Designing a minibinder against a Gordonia Rmf/CrpP family protein

The target, an Rmf/CrpP family protein from Gordonia, has this sequence: MPFLSDRVAAAKVAVSRGGHPAPLADIIRAQSEGAAAVHAGVTLGRCPYVGDRSERGKFLALMWMRGYSAEQERLRTLHGHTPL

The starting design, a 66-residue minibinder, has this one: MSKKLSSDEKEKILNALMRFFNKFADIMEELLEKTDNEEEKKLIESIIQAAIDLMLKFLEKVFEES

The site takes in the target's helical residues between Arg7 and Ser16 and between Lys58 and Arg76, along with loop residues Thr43, Leu44, Gly45, Val50 and Arg53. Every structure and outcome here reflects a computer model's view of the interface, not a laboratory measurement. Each variant is built on, and compared with, the best design so far, called the baseline. Mutations always refer to the binder.

For E11Q/D26G/M55L, predicted binding to the target is lower. The mutations remove two negative charges, put a flexible glycine in the first helix and swap one hydrophobic side chain for another in the second. Neither the starting design nor this variant can be placed reliably on the target, so contacts offer no explanation.

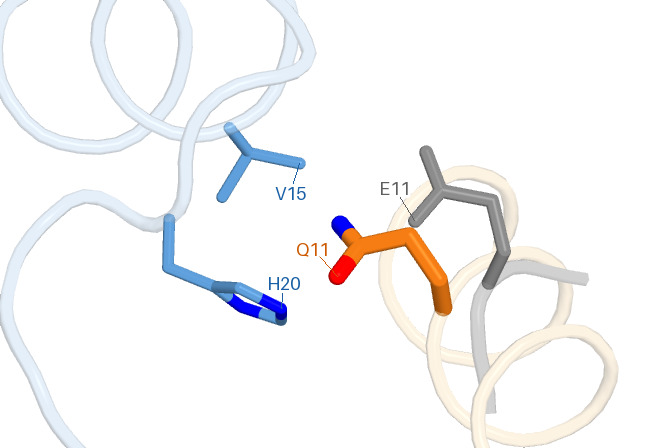
E11Q near target Val15 and His20, with the old binder laid onto the new pose, the old side chain gray, the new one orange and target residues blue. Only one of the repeated predictions is pictured each time, with dashes for its possible hydrogen bonds; a bond that most other predictions lack is treated as absent in the text.

The predicted effect of F21Q/L59K on binding is a reduction. Again the position of the binder is uncertain. Both mutations turn a hydrophobic side chain polar, which could cost either binding surface or stability of the fold. The starting design remains the baseline.

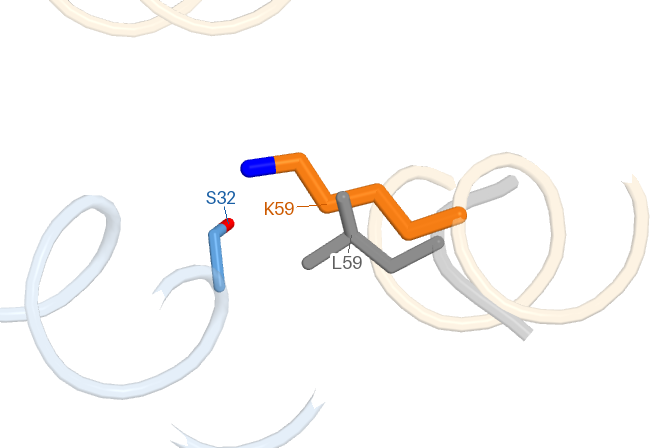
L59K near target Ser32, with the old binder laid onto the new pose.

With L31K/E45K/E64D, the binder is expected to bind more strongly. A credible pose now appears, in which binder Asp64 forms a salt bridge with target Arg53, Lys45 grazes target Ser16, and Lys31 makes no consistent contact. With no reliable earlier pose to compare, none can be singled out as the cause. All three carry forward.

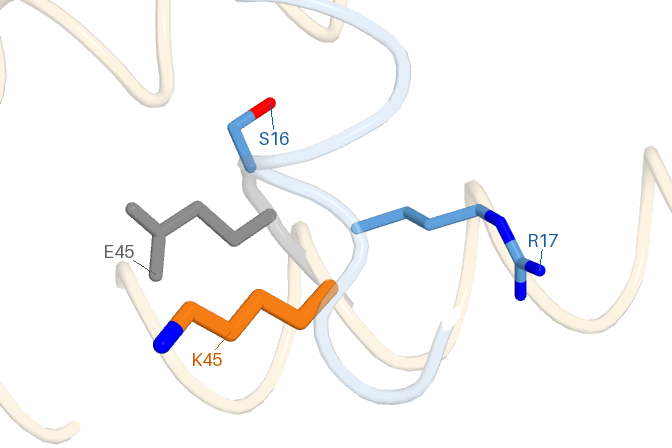
E45K beside target Ser16 and Arg17.

A25M/A50I brings a predicted gain in complex formation. Binder Ala25 only brushed target Arg66, whereas the longer Met25 rests against it, a reasonable match because arginine has a hydrocarbon stem beneath its charged tip. Position 50 has no lasting contact before or after. Elsewhere, binder Phe21 gains packing with Arg66 and Met18 with target Leu44, while Asn22 loses a hydrogen bond to target Ser69. The added packing may explain the gain, and this variant becomes the baseline.

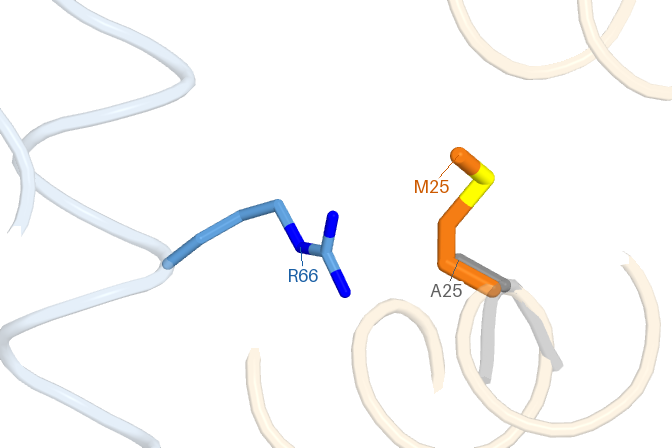
A25M beside target Arg66, with the old binder laid onto the new pose.

In silico, K42F/S46V/K57E should raise affinity for the target. None of the old side chains held a contact. Now binder Phe42 and Val46 both lie against target Lys12 and Val15, and Glu57 pairs with target Arg7. Their neighbors join in, with binder Lys45, Gln49 and Ile50 meeting target Val15, Ala11 and Val8, respectively, although binder Asp26 loses its salt bridge to Arg66. Hydrophobic cover and a complementary charge seem to seat the second helix along this stretch of the target. All three mutations are kept.

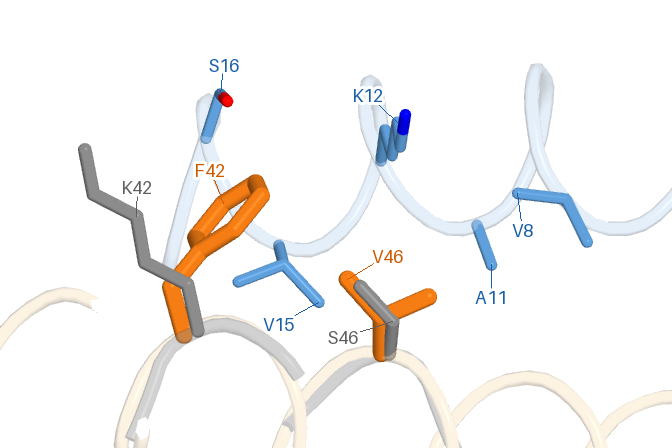
S46V and K42F among target Val8, Ala11, Lys12, Val15 and Ser16.

The K23R/L56V/D64K variant is modelled to bind about as tightly as the baseline. Binder Val56 keeps the leucine's packing with target Lys58 and Leu62. Arg23 loses the lysine's salt bridge to target Glu73, and Lys64 replaces the bridge to target Arg53 with a like charge nearby. That this costs so little suggests neither bridge is essential, as is common for charge pairs exposed to water. The baseline stays.

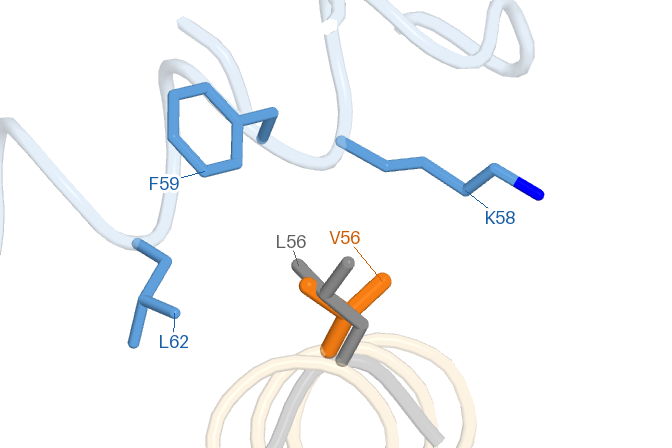
L56V beside target Lys58, Phe59 and Leu62.

For R19P/L54E/F63D, predicted binding is much lower. Binder Arg19 had a salt bridge to target Glu73, a backbone hydrogen bond to Ser69 and packing with Arg76, despite their like charges. Proline, which also disrupts helices, merely skims Ser69. Binder Phe63 covered target Gly45, Val50 and Met65, but aspartate hardly reaches Val50. Binder Asn15 and Lys23 also lose their bonds to target Gln72 and Glu73. Glu54 keeps the leucine's packing with target Arg7 and adds a salt bridge, so the other two mutations are the likelier culprits.

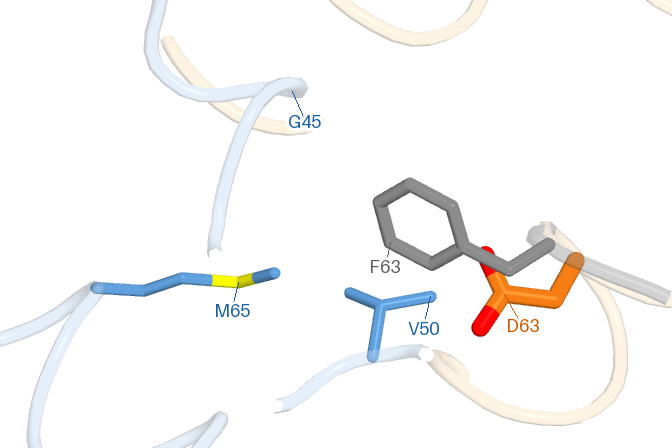
F63D beside target Gly45, Val50 and Met65.

Judged against the baseline, the computed effect of E11N/F42L/L59M on binding is a reduction. Binder Glu11 lay against target Thr43 and Leu44 and hydrogen-bonded to the backbone of Leu44 and Gly45, while the shorter asparagine keeps only the Gly45 bond. Leu42 loses the phenylalanine's contact with target Lys12 and scarcely meets Val15. The binder's Val46 also leaves Val15, and its Asn15 leaves target Gln72. Met59 retains target Leu62 and Met65 and adds Ala61, so shorter reach at 11 and 42 is the more plausible cause.

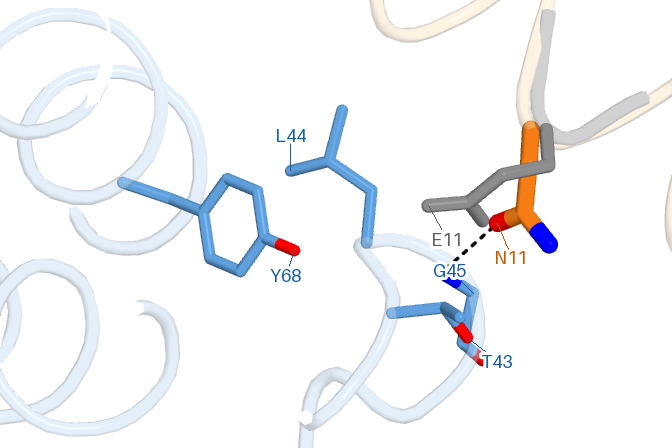
E11N near target Thr43, Leu44, Gly45 and Tyr68.

Given E11I/N15F/R19N, the binder is expected to bind far less strongly. Isoleucine's side chain cannot make Glu11's hydrogen bonds and only brushes target Gly45. Binder Phe15 leans on target Gln72 but gives up the asparagine's hydrogen bond to it and its packing with Leu44. Asn19 makes just glancing contact with target Ser69 and Glu73. This face of the first helix appears to need well-placed polar groups, which hydrophobic bulk does not replace.

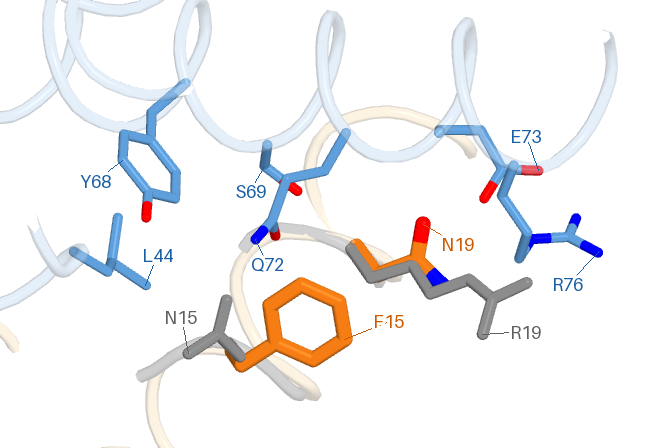
N15F and R19N among target Leu44, Tyr68, Ser69, Gln72, Glu73 and Arg76.

K23Q/K45R/L56W gives a large predicted loss in complex formation. Binder Arg45 meets target Val15 as the lysine did. Gln23 drops the salt bridge to Glu73, but the K23R variant lost it too, at little cost. Suspicion therefore falls on Trp56, which keeps target Lys58 but trades Leu62 for Ala61, while binder Ile52 and Met55 come away from target Phe59 and Leu62. The large ring may be wedging the helices apart.

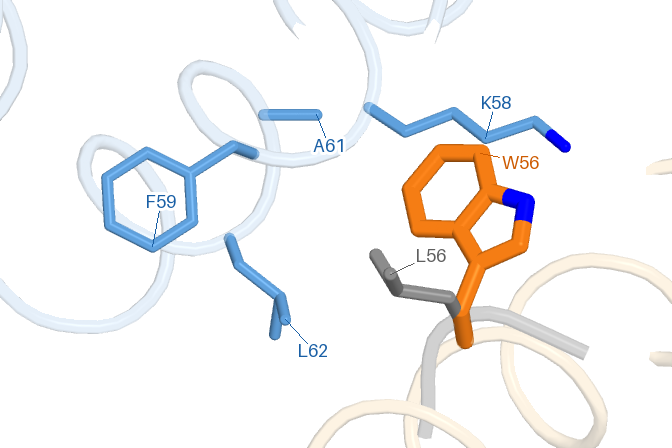
L56W beside target Lys58, Phe59, Ala61 and Leu62.

In silico, E11H/N15F/I52K should sharply lower affinity. The variant has no dependable pose, so only the old contacts can guide us. It replaces binder Glu11 and Asn15, which held the target's Leu44 loop and Gln72, and puts a charge where Ile52 packed against target Phe59. Disturbing both helices at once may be more than the interface can absorb.

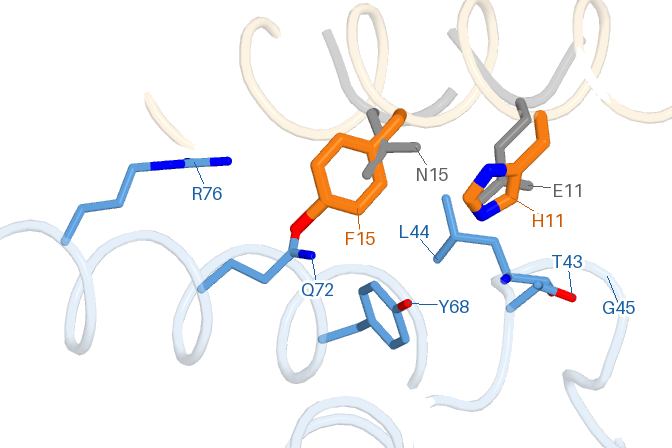
E11H and N15F near target Thr43, Leu44, Gly45, Tyr68, Gln72 and Arg76.

The S7R/L56M variant is predicted to bind about as tightly as the baseline. Binder position 7 has no persistent contact as serine or arginine. Met56 preserves the packing with target Lys58 and Leu62 and also reaches Phe59. A flexible hydrophobic side chain seems to fit here, but the extra contact brings no clear benefit and neither mutation is kept.

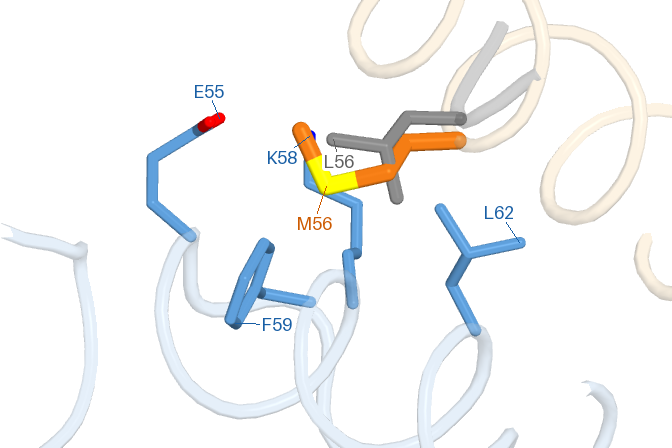
L56M near target Glu55, Lys58, Phe59 and Leu62.

For L54I/D64E, predicted binding holds steady. Binder Ile54 lies against target Arg7 just as leucine did. Glu64 keeps the aspartate's charge yet loses the salt bridge to target Arg53, a further sign that this bridge is dispensable. The baseline is unchanged.

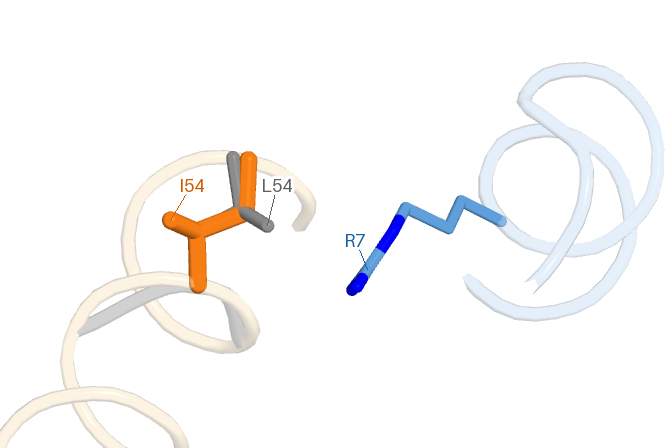
L54I beside target Arg7.

The predicted effect of N22E/V46E/L56E on binding is a steep reduction. The model can no longer settle on a pose. In the baseline, binder Asn22 hydrogen-bonds to both the backbone and side chain of target Arg66, Val46 covers target Lys12 and Val15, and Leu56 covers Lys58 and Leu62. Glutamate might look attractive beside these basic residues, but burying a charge means stripping away its water, a cost that probably outweighs any attraction.

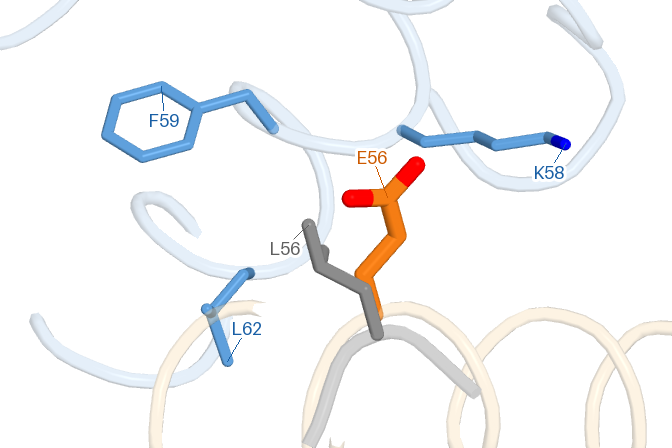
L56E near target Lys58, Phe59 and Leu62, with the variant laid onto the earlier design's pose.

With Q49A/L54I/L56K, the binder is expected to bind less strongly. Binder Gln49 spanned target Ala11, Ala14 and Val15, whereas alanine only skims Ala11 and Val15. Lys56 forms a salt bridge with target Glu55 and packs against Lys58 and Phe59, but leaves Leu62, which binder Ile52 now contacts. Ile54 still meets target Arg7 and was tolerated before, so the lost packing at 49 and 56 is the likelier cause.

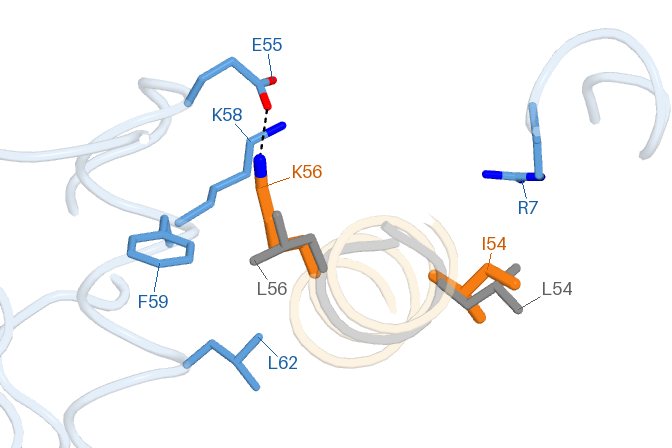
L56K and L54I near target Arg7, Glu55, Lys58, Phe59 and Leu62.

L14I/F42T/L59V leads to a large predicted loss in complex formation. Binder Ile14 still touches target Leu44, but Thr42 gives up the phenylalanine's hold on target Lys12 and Val15, and Val59 keeps Met65 while losing Leu62. Binder Met18 gains target Ser69, yet Asn15, Arg19 and Lys23 lose bonds to target Gln72, Ser69 and Glu73, respectively. All three new side chains branch close to the backbone, which suits helices less well, so altered shape may compound the lost packing.

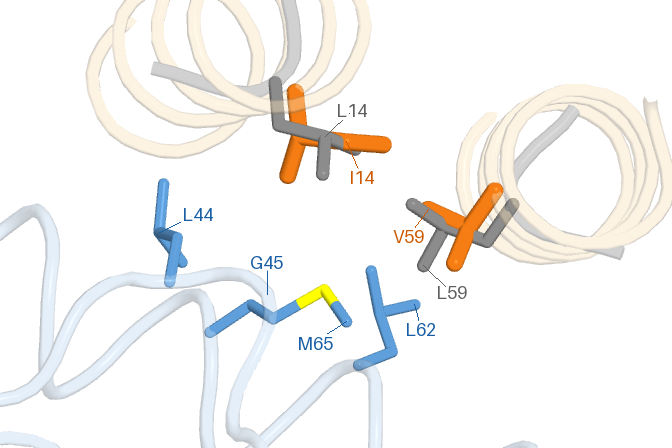
L59V and L14I near target Leu44, Gly45, Leu62 and Met65.

The best design overall combines L31K/E45K/E64D, A25M/A50I and K42F/S46V/K57E. It has a confidently modelled interface and is predicted to bind far better than the start.

Its sequence is: MSKKLSSDEKEKILNALMRFFNKFMDIMEEKLEKTDNEEEKFLIKVIIQIAIDLMLEFLEKVFDES

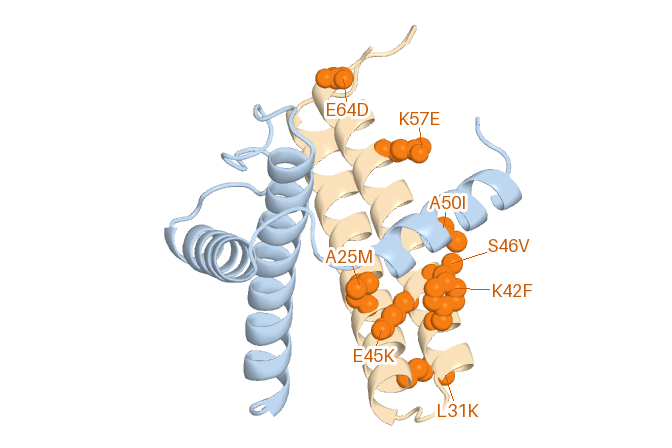
The whole final complex, with the target pale blue, the binder pale orange and side chains that differ from the start as orange spheres.

Since the mutations came in groups, what this target wants from any one position is an inference. On the binder's second helix, the predictions favor broad hydrophobic cover: Phe42, Val46 and Ile50 along target Val8, Ala11, Lys12 and Val15, then Ile52, Met55, Leu56, Leu59 and Phe63 across target Phe59, Leu62, Met65 and Val50. They also favor the reach of Gln49, and Glu57 opposite target Arg7. Position 56 accepts leucine, valine or methionine, and 54 accepts leucine or isoleucine.

On the first helix, they favor polar side chains of the right length: Glu11 at the backbone of the target's Leu44 loop, Asn15 at Gln72, Arg19 at Glu73 and Asn22 at Arg66, with Met18, Phe21 and Met25 packed around that arginine. The salt bridges from binder positions 23 and 64 appear optional. The predictions argue against smaller side chains at 42, 49, 59 and 63, charges at 46, 52, 56 and 63, tryptophan at 56, proline at 19, and trading the hydrogen bonds of 11 and 15 for hydrophobic bulk.